Student: The target is a YCII-related domain-containing protein from Xanthomonas: MVYIITLTYRVAAQALSVHLQAHQQWLRAQLDAGLFLAAGPSDDGMGGIVLAHTTDRTALERAVAADPFVVHQLVDVSVQGFTPVVRAEGFLNG

The starting binder is an antibody Fv: VH: QVQLQESGPGLVKPSQTLSLTCSFSGFSLSNRFMAVGWIRQPSGKGLEWLAHILYDDDKYYNPSLKSRLTISKDTSKNQVSLKITSVTAADTAVYFCARLRLVPYKFDSWGQGTLVTVSS VL: DIQMTQSTSSLSASVGDRVTITCRASQSINNLLNWYQQKPGKAVKLLIYWAWWLQSGVPSRFSGSGSGTDYTLTISSLQQEDFATYFCQQGSYSSSTFGQGTKLEIK

The two are predicted to dock like this:
Amino acid sequence: MVYIITLTYRVAAQALSVHLQAHQQWLRAQLDAGLFLAAGPSDDGMGGIVLAHTTDRTALERAVAADPFVVHQLVDVSVQGFTPVVRAEGFLNG
Amino acid sequence: QVQLQESGPGLVKPSQTLSLTCSFSGFSLSNRFMAVGWIRQPSGKGLEWLAHILYDDDKYYNPSLKSRLTISKDTSKNQVSLKITSVTAADTAVYFCARLRLVPYKFDSWGQGTLVTVSS
Amino acid sequence: DIQMTQSTSSLSASVGDRVTITCRASQSINNLLNWYQQKPGKAVKLLIYWAWWLQSGVPSRFSGSGSGTDYTLTISSLQQEDFATYFCQQGSYSSSTFGQGTKLEIK
Repeated sequence: MVYIITLTYRVAAQALSVHLQAHQQWLRAQLDAGLFLAAGPSDDGMGGIVLAHTTDRTALERAVAADPFVVHQLVDVSVQGFTPVVRAEGFLNG
Repeated sequence: QVQLQESGPGLVKPSQTLSLTCSFSGFSLSNRFMAVGWIRQPSGKGLEWLAHILYDDDKYYNPSLKSRLTISKDTSKNQVSLKITSVTAADTAVYFCARLRLVPYKFDSWGQGTLVTVSS
Repeated sequence: DIQMTQSTSSLSASVGDRVTITCRASQSINNLLNWYQQKPGKAVKLLIYWAWWLQSGVPSRFSGSGSGTDYTLTISSLQQEDFATYFCQQGSYSSSTFGQGTKLEIK
């Protein structure tokens, strides 16, 4: 199952800045663990998007809850899963 | 498509006020996570940040130049202006405006720059 | 006030070389460090932000690394179009400081 995780900023940039380094470390750890496939800021600058792949939704939800932005209530979180029945060559298989 | 374009006088005499305008498209300063900034570069030298202005009219200035700088915006026209008072030859430079993304902080789209020469 | 120092003002290299450019902050900047490329007659281009994040449209031969006060831009295999001046920059919502630049020239 592939998951689209959308984080929407709920506070001003100054409050987010306090937790940016910890948020970056969290992203790095989840990328290194293979849970996250990609992450980046949204085009409008009002949040971020994470692409994840797992069979364990509960583990995903724990990882998302550990985000310093979530812990400090700086974002709203949306998680949507889908099965990639049609996919480009190399997607989820390097 | 994000675009920024600087306009200015080209030539300014010493002691006068230099006025610059940045016109931009593809984003709005009503977005609380975007800003516009000014950066200059004297010939053969590095980049020097001058000022930036946020959606809520908060303004931040380079401390070494703050007493001579005024930044302002017109959100409905997608314009940001910079004034530098009491100019000298040291203010001769190429002046850039750029879109500032606040989280994480980056100047991700730049104008081509406009040359301003301070000469008698 | 945070000072950004690029100790090398000019660097010579050949196409295909691996090139590193360094930048030092006067105090810890918590990975709030960007890299820019400037060529004569061209707009300044953002390459790397947040120390190691690649800006959209930038070739993967560019990478960033470092933490604390010491940061590095790496070009893994230098191309002809990479001869330019490179600036590091730290900044926050309230201030910004650029390094003085490192000019990368053909050897």

Where do they meet?

Tutor: The site spans the target's Y9 and the following loop, a helical stretch from A13 to L31, and the strand and loop from A39 to M46. All structures and binding outcomes here are computed, not measured. H: and L: mark the binder's heavy and light chains, target residues have no prefix, and numbering is sequential along each chain.

Student: H:F33 rests against Y9, A13, L16, G45 and M46, and L:N30 against Q21. Give me a call on F to Y at position H:33 with N to D at position L:30: keep, cut, or indifferent?

Tutor: Keep; predicted binding improves, making this the running best. H:Y33 loses A13 but hydrogen-bonds to the V11 backbone, and L:D30 adds a hydrogen bond to Q21. Either bond could contribute.

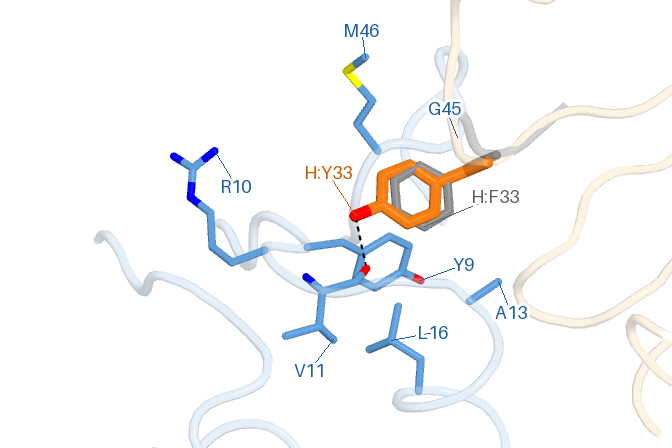
F to Y at position H:33 near Y9, V11 and M46, with the old side chain gray, the new orange and target residues blue. These views use one predicted model apiece and draw its polar contacts as dashes; the discussion ignores those that don't recur across predictions.

Student: H:Y33 now bonds to V11, while L:W53 covers L27, G40 and P41. Does Y to F at position H:33 with W to L at position L:53 disrupt association?

Tutor: Yes, predicted association is severely disrupted, so both are dropped. The binder cannot be placed reliably, leaving the lost hydroxyl and lost tryptophan surface as suspects only.

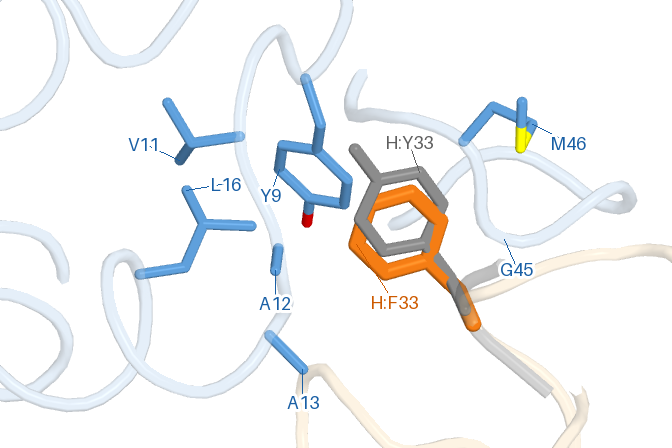
Y to F at position H:33, with Y9, V11 and M46.

Student: H:P104 has no stable contact, and L:D30 bonds to Q21. Describe how a variant with P to M at position H:104 and D to Y at position L:30 binds.

Tutor: It is predicted to bind far more weakly than the running best, which stands. Its placement is too uncertain for contacts to explain why.

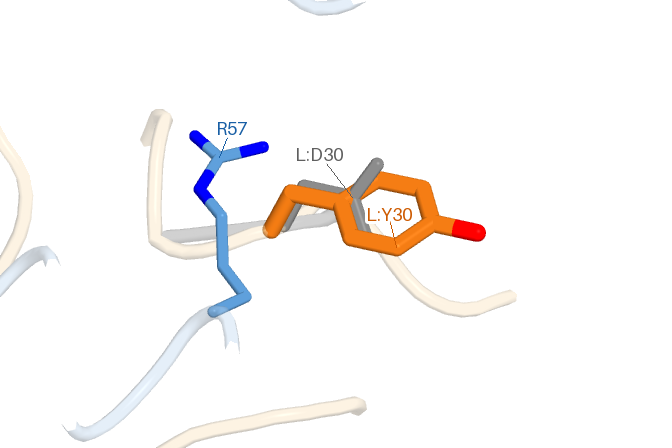
D to Y at position L:30, with R57 and the old binder laid onto the new pose.

Student: H:K106 makes no lasting contact. In the model, does K to R at position H:106 tighten or loosen the complex?

Tutor: It tightens the modelled complex and is carried forward. H:R106 only grazes P41. Its broad, flat end may fit better there, but so slight a contact hardly explains the gain.

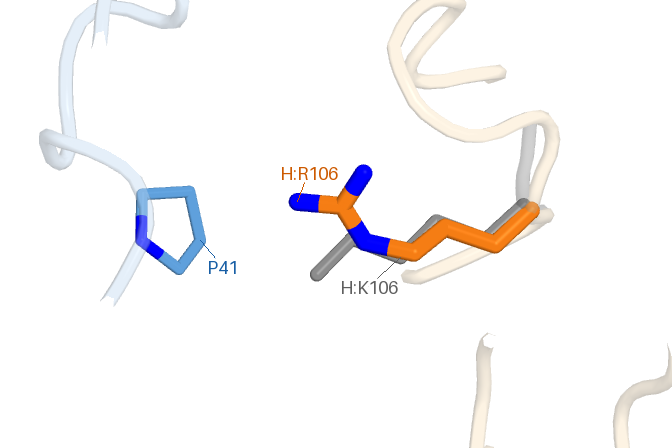
K to R at position H:106, with P41.

Student: H:S30 has no regular partner, and L:W53 meets L27, G40 and P41. With S to T at position H:30 and W to F at position L:53, does the variant bind less or more avidly?

Tutor: About equally avidly, by prediction, so neither is adopted. H:T30 stays unengaged and L:F53 retains only L27. H:Y33 also loses G45, and H:R101 its bond to S42. A smaller aromatic ring apparently suffices at L:53.

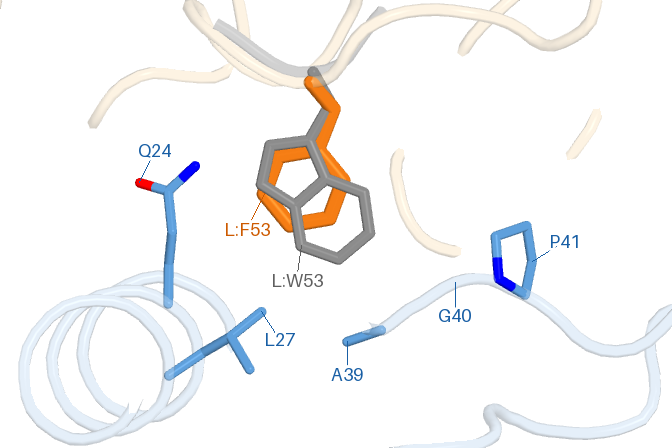
W to F at position L:53, with L27, G40 and P41.

Student: H:R101 hydrogen-bonds to the S42 backbone, while H:Y105 touches nothing consistently. Your call on R to Q at position H:101 with Y to P at position H:105?

Tutor: Keep both; predicted binding improves. H:Q101 just brushes G45, and H:P105 brushes L20. Neighboring H:P104 now settles against L20, while H:Y33 loses G45. The pair may reshape this loop favorably, though neither substitution can be credited alone.

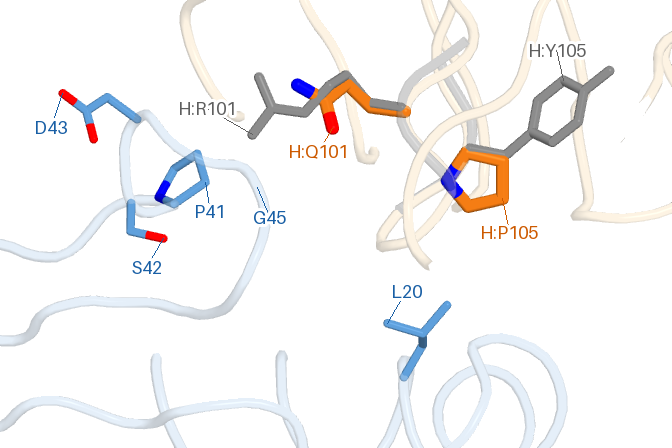
R to Q at position H:101 and Y to P at position H:105, with L20, S42 and G45.

Student: H:R106 grazes P41, and L:W52 lies against Q24 and R28. Does R to A at position H:106 with W to N at position L:52 disrupt association?

Tutor: Yes, greatly in the prediction, so the running best stays. Neither new residue holds a contact, and H:P104 leaves L20, although L:N31 gains packing against Q24 and L:Y93 against S17. Tryptophan offers a broad face to glutamine and arginine, so its loss plausibly hurts, but the alanine may too.

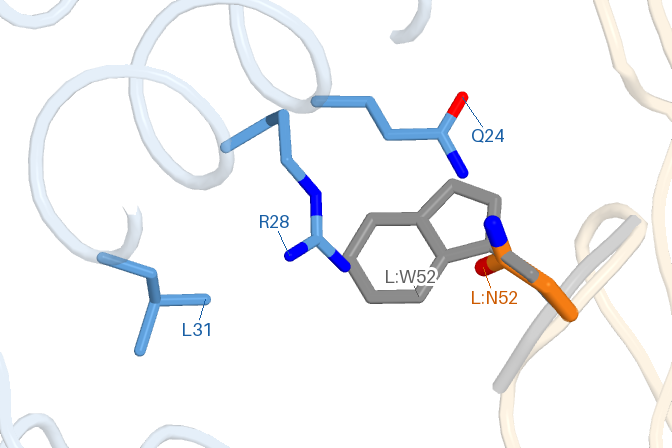
W to N at position L:52, with Q24, R28 and L31.

Student: L:N31 hydrogen-bonds to Q24, and L:Y93 to Q14. How does N to Y at position L:31 with Y to T at position L:93 compare with the running best?

Tutor: It is expected to bind more weakly and is set aside. L:Y31 leans on Q21 and Q24, while L:T93 only skims A13, Q14 and S17. Both hydrogen bonds vanish, and the new packing seemingly cannot compensate.

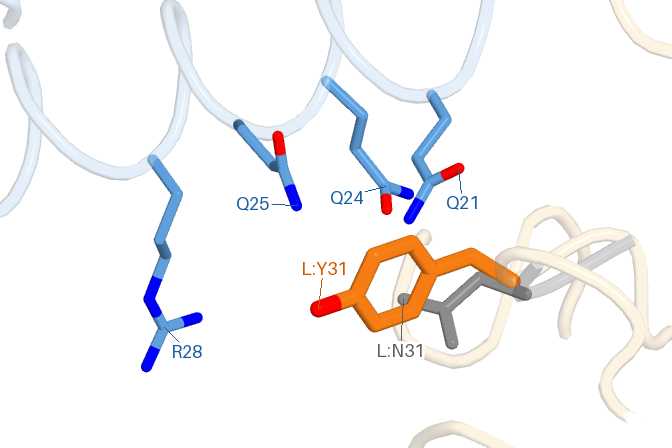
N to Y at position L:31, with Q21 and Q24.

Student: H:R32 lightly touches R10, V11 and A12, and H:P104 sits against L20. Does R to D at position H:32 with P to V at position H:104 tighten or loosen things?

Tutor: It loosens the modelled complex, so neither stays. H:D32 finds no stable partner, H:V104 scarcely reaches L20, and H:Y33 trades L16 for A12. Poorer coverage of those two leucines may be responsible, as may the charge reversal.

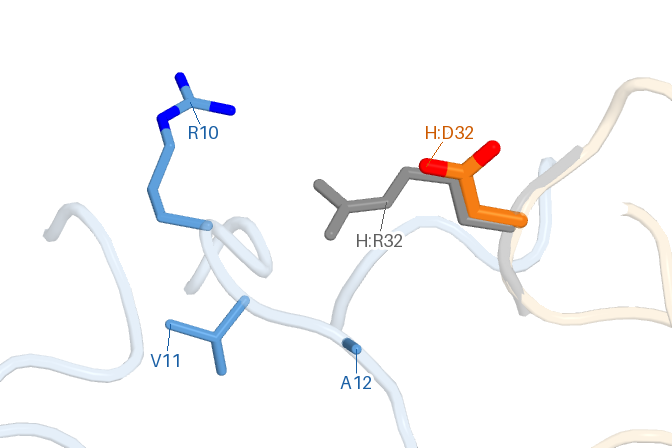
R to D at position H:32, with R10, V11 and A12.

Student: H:Y33 nestles among Y9, V11, A13, L16 and M46, bonding to V11, and L:Y93 bonds to Q14. Keep, cut, or indifferent on Y to F at position H:33 with Y to R at position L:93?

Tutor: Cut; predicted binding worsens. H:F33 retains only Y9, A13 and M46, L:R93 touches Q14 without bonding, and H:P104 loses L20. The missing hydroxyl at H:33 is a plausible cause, though not an isolated one.

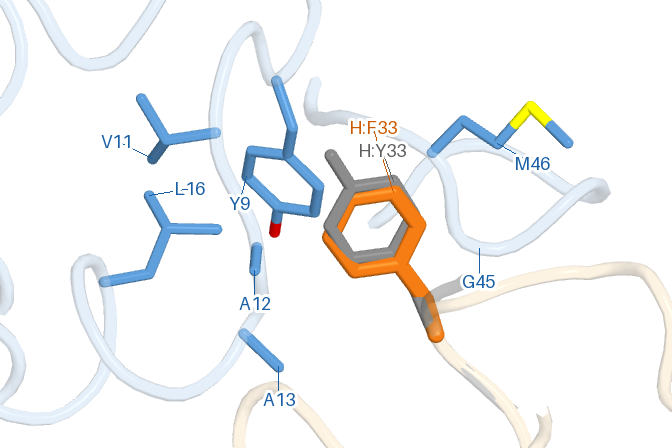
Y to F at position H:33, with Y9, V11, A13 and L16.

Student: H:P105 brushes L20, and H:R106 brushes P41. Does P to G at position H:105 with R to Y at position H:106 disrupt association?

Tutor: No, predicted association is essentially unaffected, and the running best remains. H:G105 has no firm contact, and H:Y106 still brushes P41. L:Y93 gains S17, while H:Y33 loses A13. Neither the proline nor the positive charge seems indispensable here.

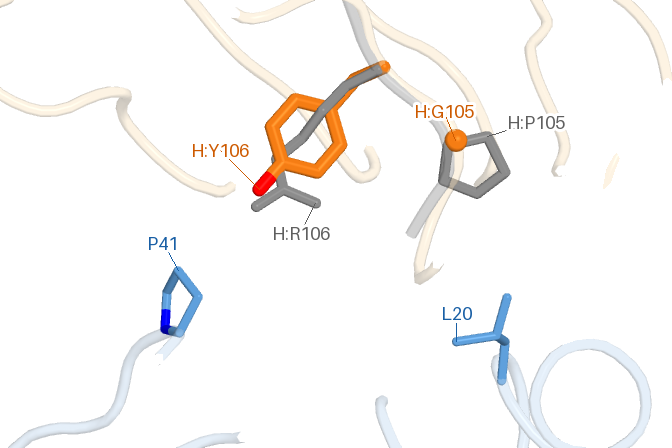
P to G at position H:105 and R to Y at position H:106, with L20 and P41.

Student: L:Y93 both touches and hydrogen-bonds to Q14. Describe binding with Y to L at position L:93.

Tutor: It is predicted to bind much as the running best does, so tyrosine stays. L:L93 lies against A13, Q14 and S17. Either wider packing offsets the lost bond, or that bond contributes little.

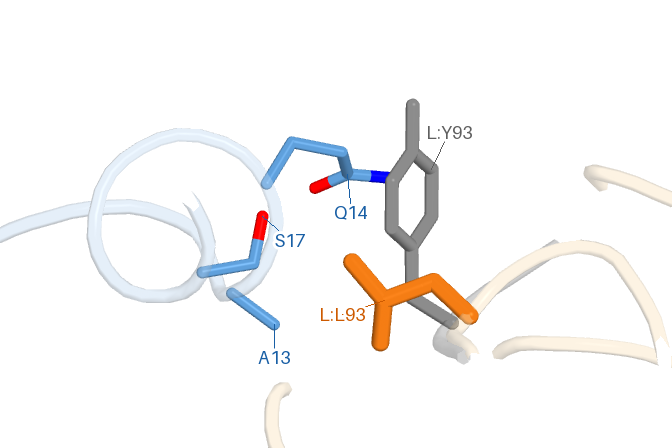
Y to L at position L:93, with A13, Q14 and S17.

Student: L:D30 now simply rests on Q21, and L:N31 bonds to Q24. Does D to I at position L:30 with N to G at position L:31 tighten or loosen the complex?

Tutor: It loosens in the model, and both are discarded. L:I30 still meets Q21, but L:G31 has no side chain to reach Q24. That lost bond is a likely cost, though removing aspartate's charge could also matter.

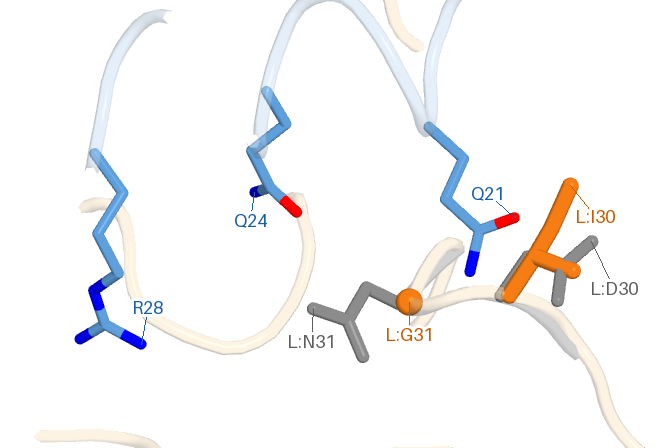
D to I at position L:30 and N to G at position L:31, with Q21 and Q24.

Student: L:N31 has that Q24 bond, and framework residue L:Y49 just reaches P41. Is binding less or more avid with N to Y at position L:31 and Y to V at position L:49?

Tutor: Far less avid, as computed, so neither is kept. L:Y31 merely grazes Q24, L:V49 is disengaged, and H:P104 loses L20. Beyond the missing bond, shrinking L:49 might remove support for nearby loops.

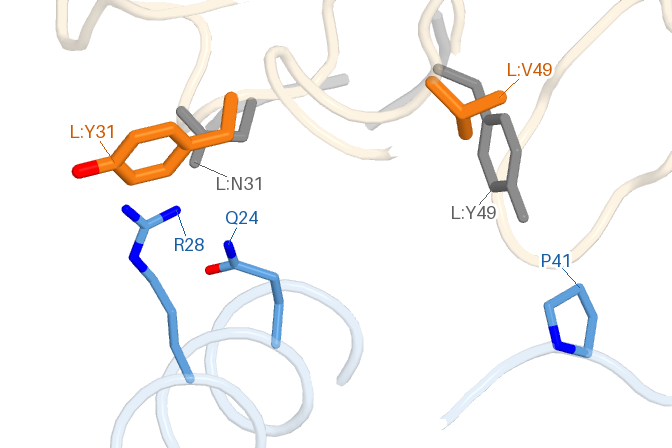
N to Y at position L:31 and Y to V at position L:49, with Q24 and P41.

Student: H:Y33 fills its pocket by Y9 and V11, while L:W50 covers L20 and Q24. Your call on Y to M at position H:33 with W to Q at position L:50?

Tutor: Cut; predicted binding worsens. H:M33 touches Y9, A12, A13, G45 and M46 but lacks the V11 bond. L:Q50 keeps the Q24 contacts and swaps packing against L20 for a bond to its backbone. L:W53 loses P41. H:R32 gains Y9 and M46, and H:M34 gains D44, but these apparently cannot replace two aromatic rings.

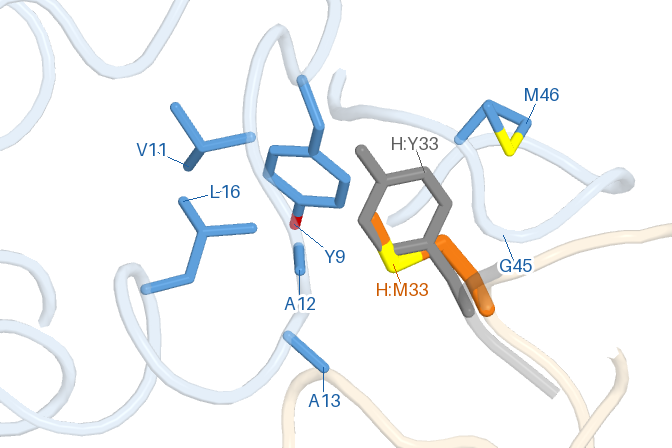
Y to M at position H:33, with Y9, A12, A13 and M46.

Student: H:Y33 contacts Y9, V11, A13, L16 and M46. Does Y to K at position H:33 alone disrupt association?

Tutor: Yes, predicted association is badly disrupted, so tyrosine stays. H:K33 preserves the V11 backbone bond yet packs only against Y9. H:P104 loses L20, while L:Y93 gains S17. The bond alone seems insufficient, and a flexible, charged side chain probably suits this largely nonpolar pocket poorly.

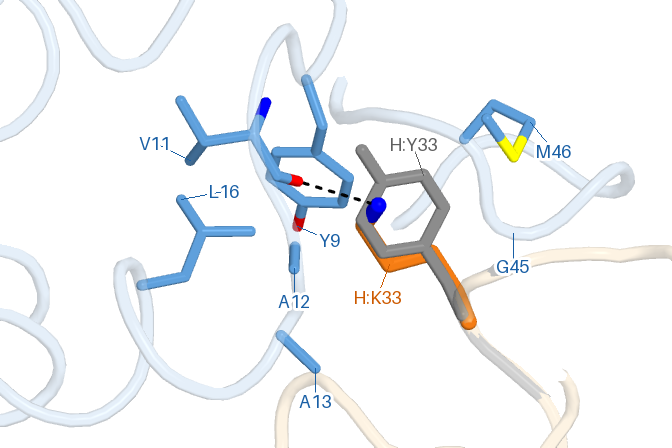
Y to K at position H:33, with Y9, V11, L16 and M46.

Student: Which design is best overall?

Tutor: The one carrying H:Y33, H:Q101, H:P105, H:R106 and L:D30. It is predicted to bind far better than the start, with a confidently modelled interface: VH: QVQLQESGPGLVKPSQTLSLTCSFSGFSLSNRYMAVGWIRQPSGKGLEWLAHILYDDDKYYNPSLKSRLTISKDTSKNQVSLKITSVTAADTAVYFCARLQLVPPRFDSWGQGTLVTVSS VL: DIQMTQSTSSLSASVGDRVTITCRASQSIDNLLNWYQQKPGKAVKLLIYWAWWLQSGVPSRFSGSGSGTDYTLTISSLQQEDFATYFCQQGSYSSSTFGQGTKLEIK

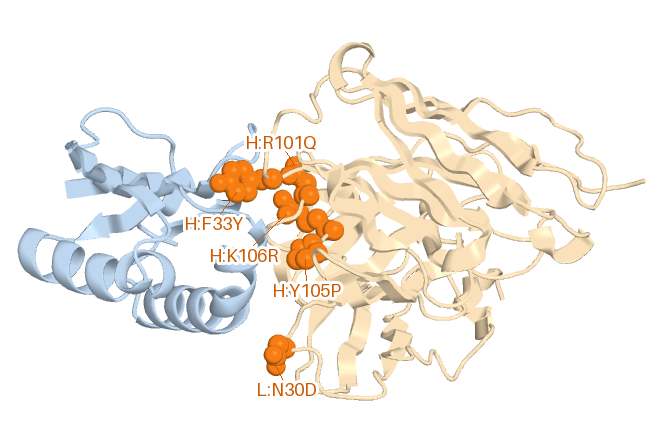
The final complex, with the target pale blue, the binder pale orange and side chains that differ from the start as orange spheres.

Student: What does this target want from a binder?

Tutor: The predictions favor tyrosine at H:33, combining a ring for the pocket around Y9 with a hydroxyl for the V11 backbone. Nonpolar H:L102, H:V103 and H:P104 cover the stretch from Y9 to L20, and H:N31 bonds to the D44 backbone, though of these only H:P104 is varied. Arginine is favored over lysine at H:106, as is the H:Q101 and H:P105 pair over the originals, despite little direct contact.

On the light chain, they favor aromatic faces at L:50, L:52 and L:53 along the target's helix, asparagine at L:31 for Q24, and possibly aspartate at L:30 beside Q21, all inferred from paired substitutions. L:93 accepts tyrosine or leucine. They argue against lysine at H:33, giving up the L:N31 bond, or replacing the aromatics at L:49, L:50, L:52 and L:53 with smaller, nonaromatic side chains.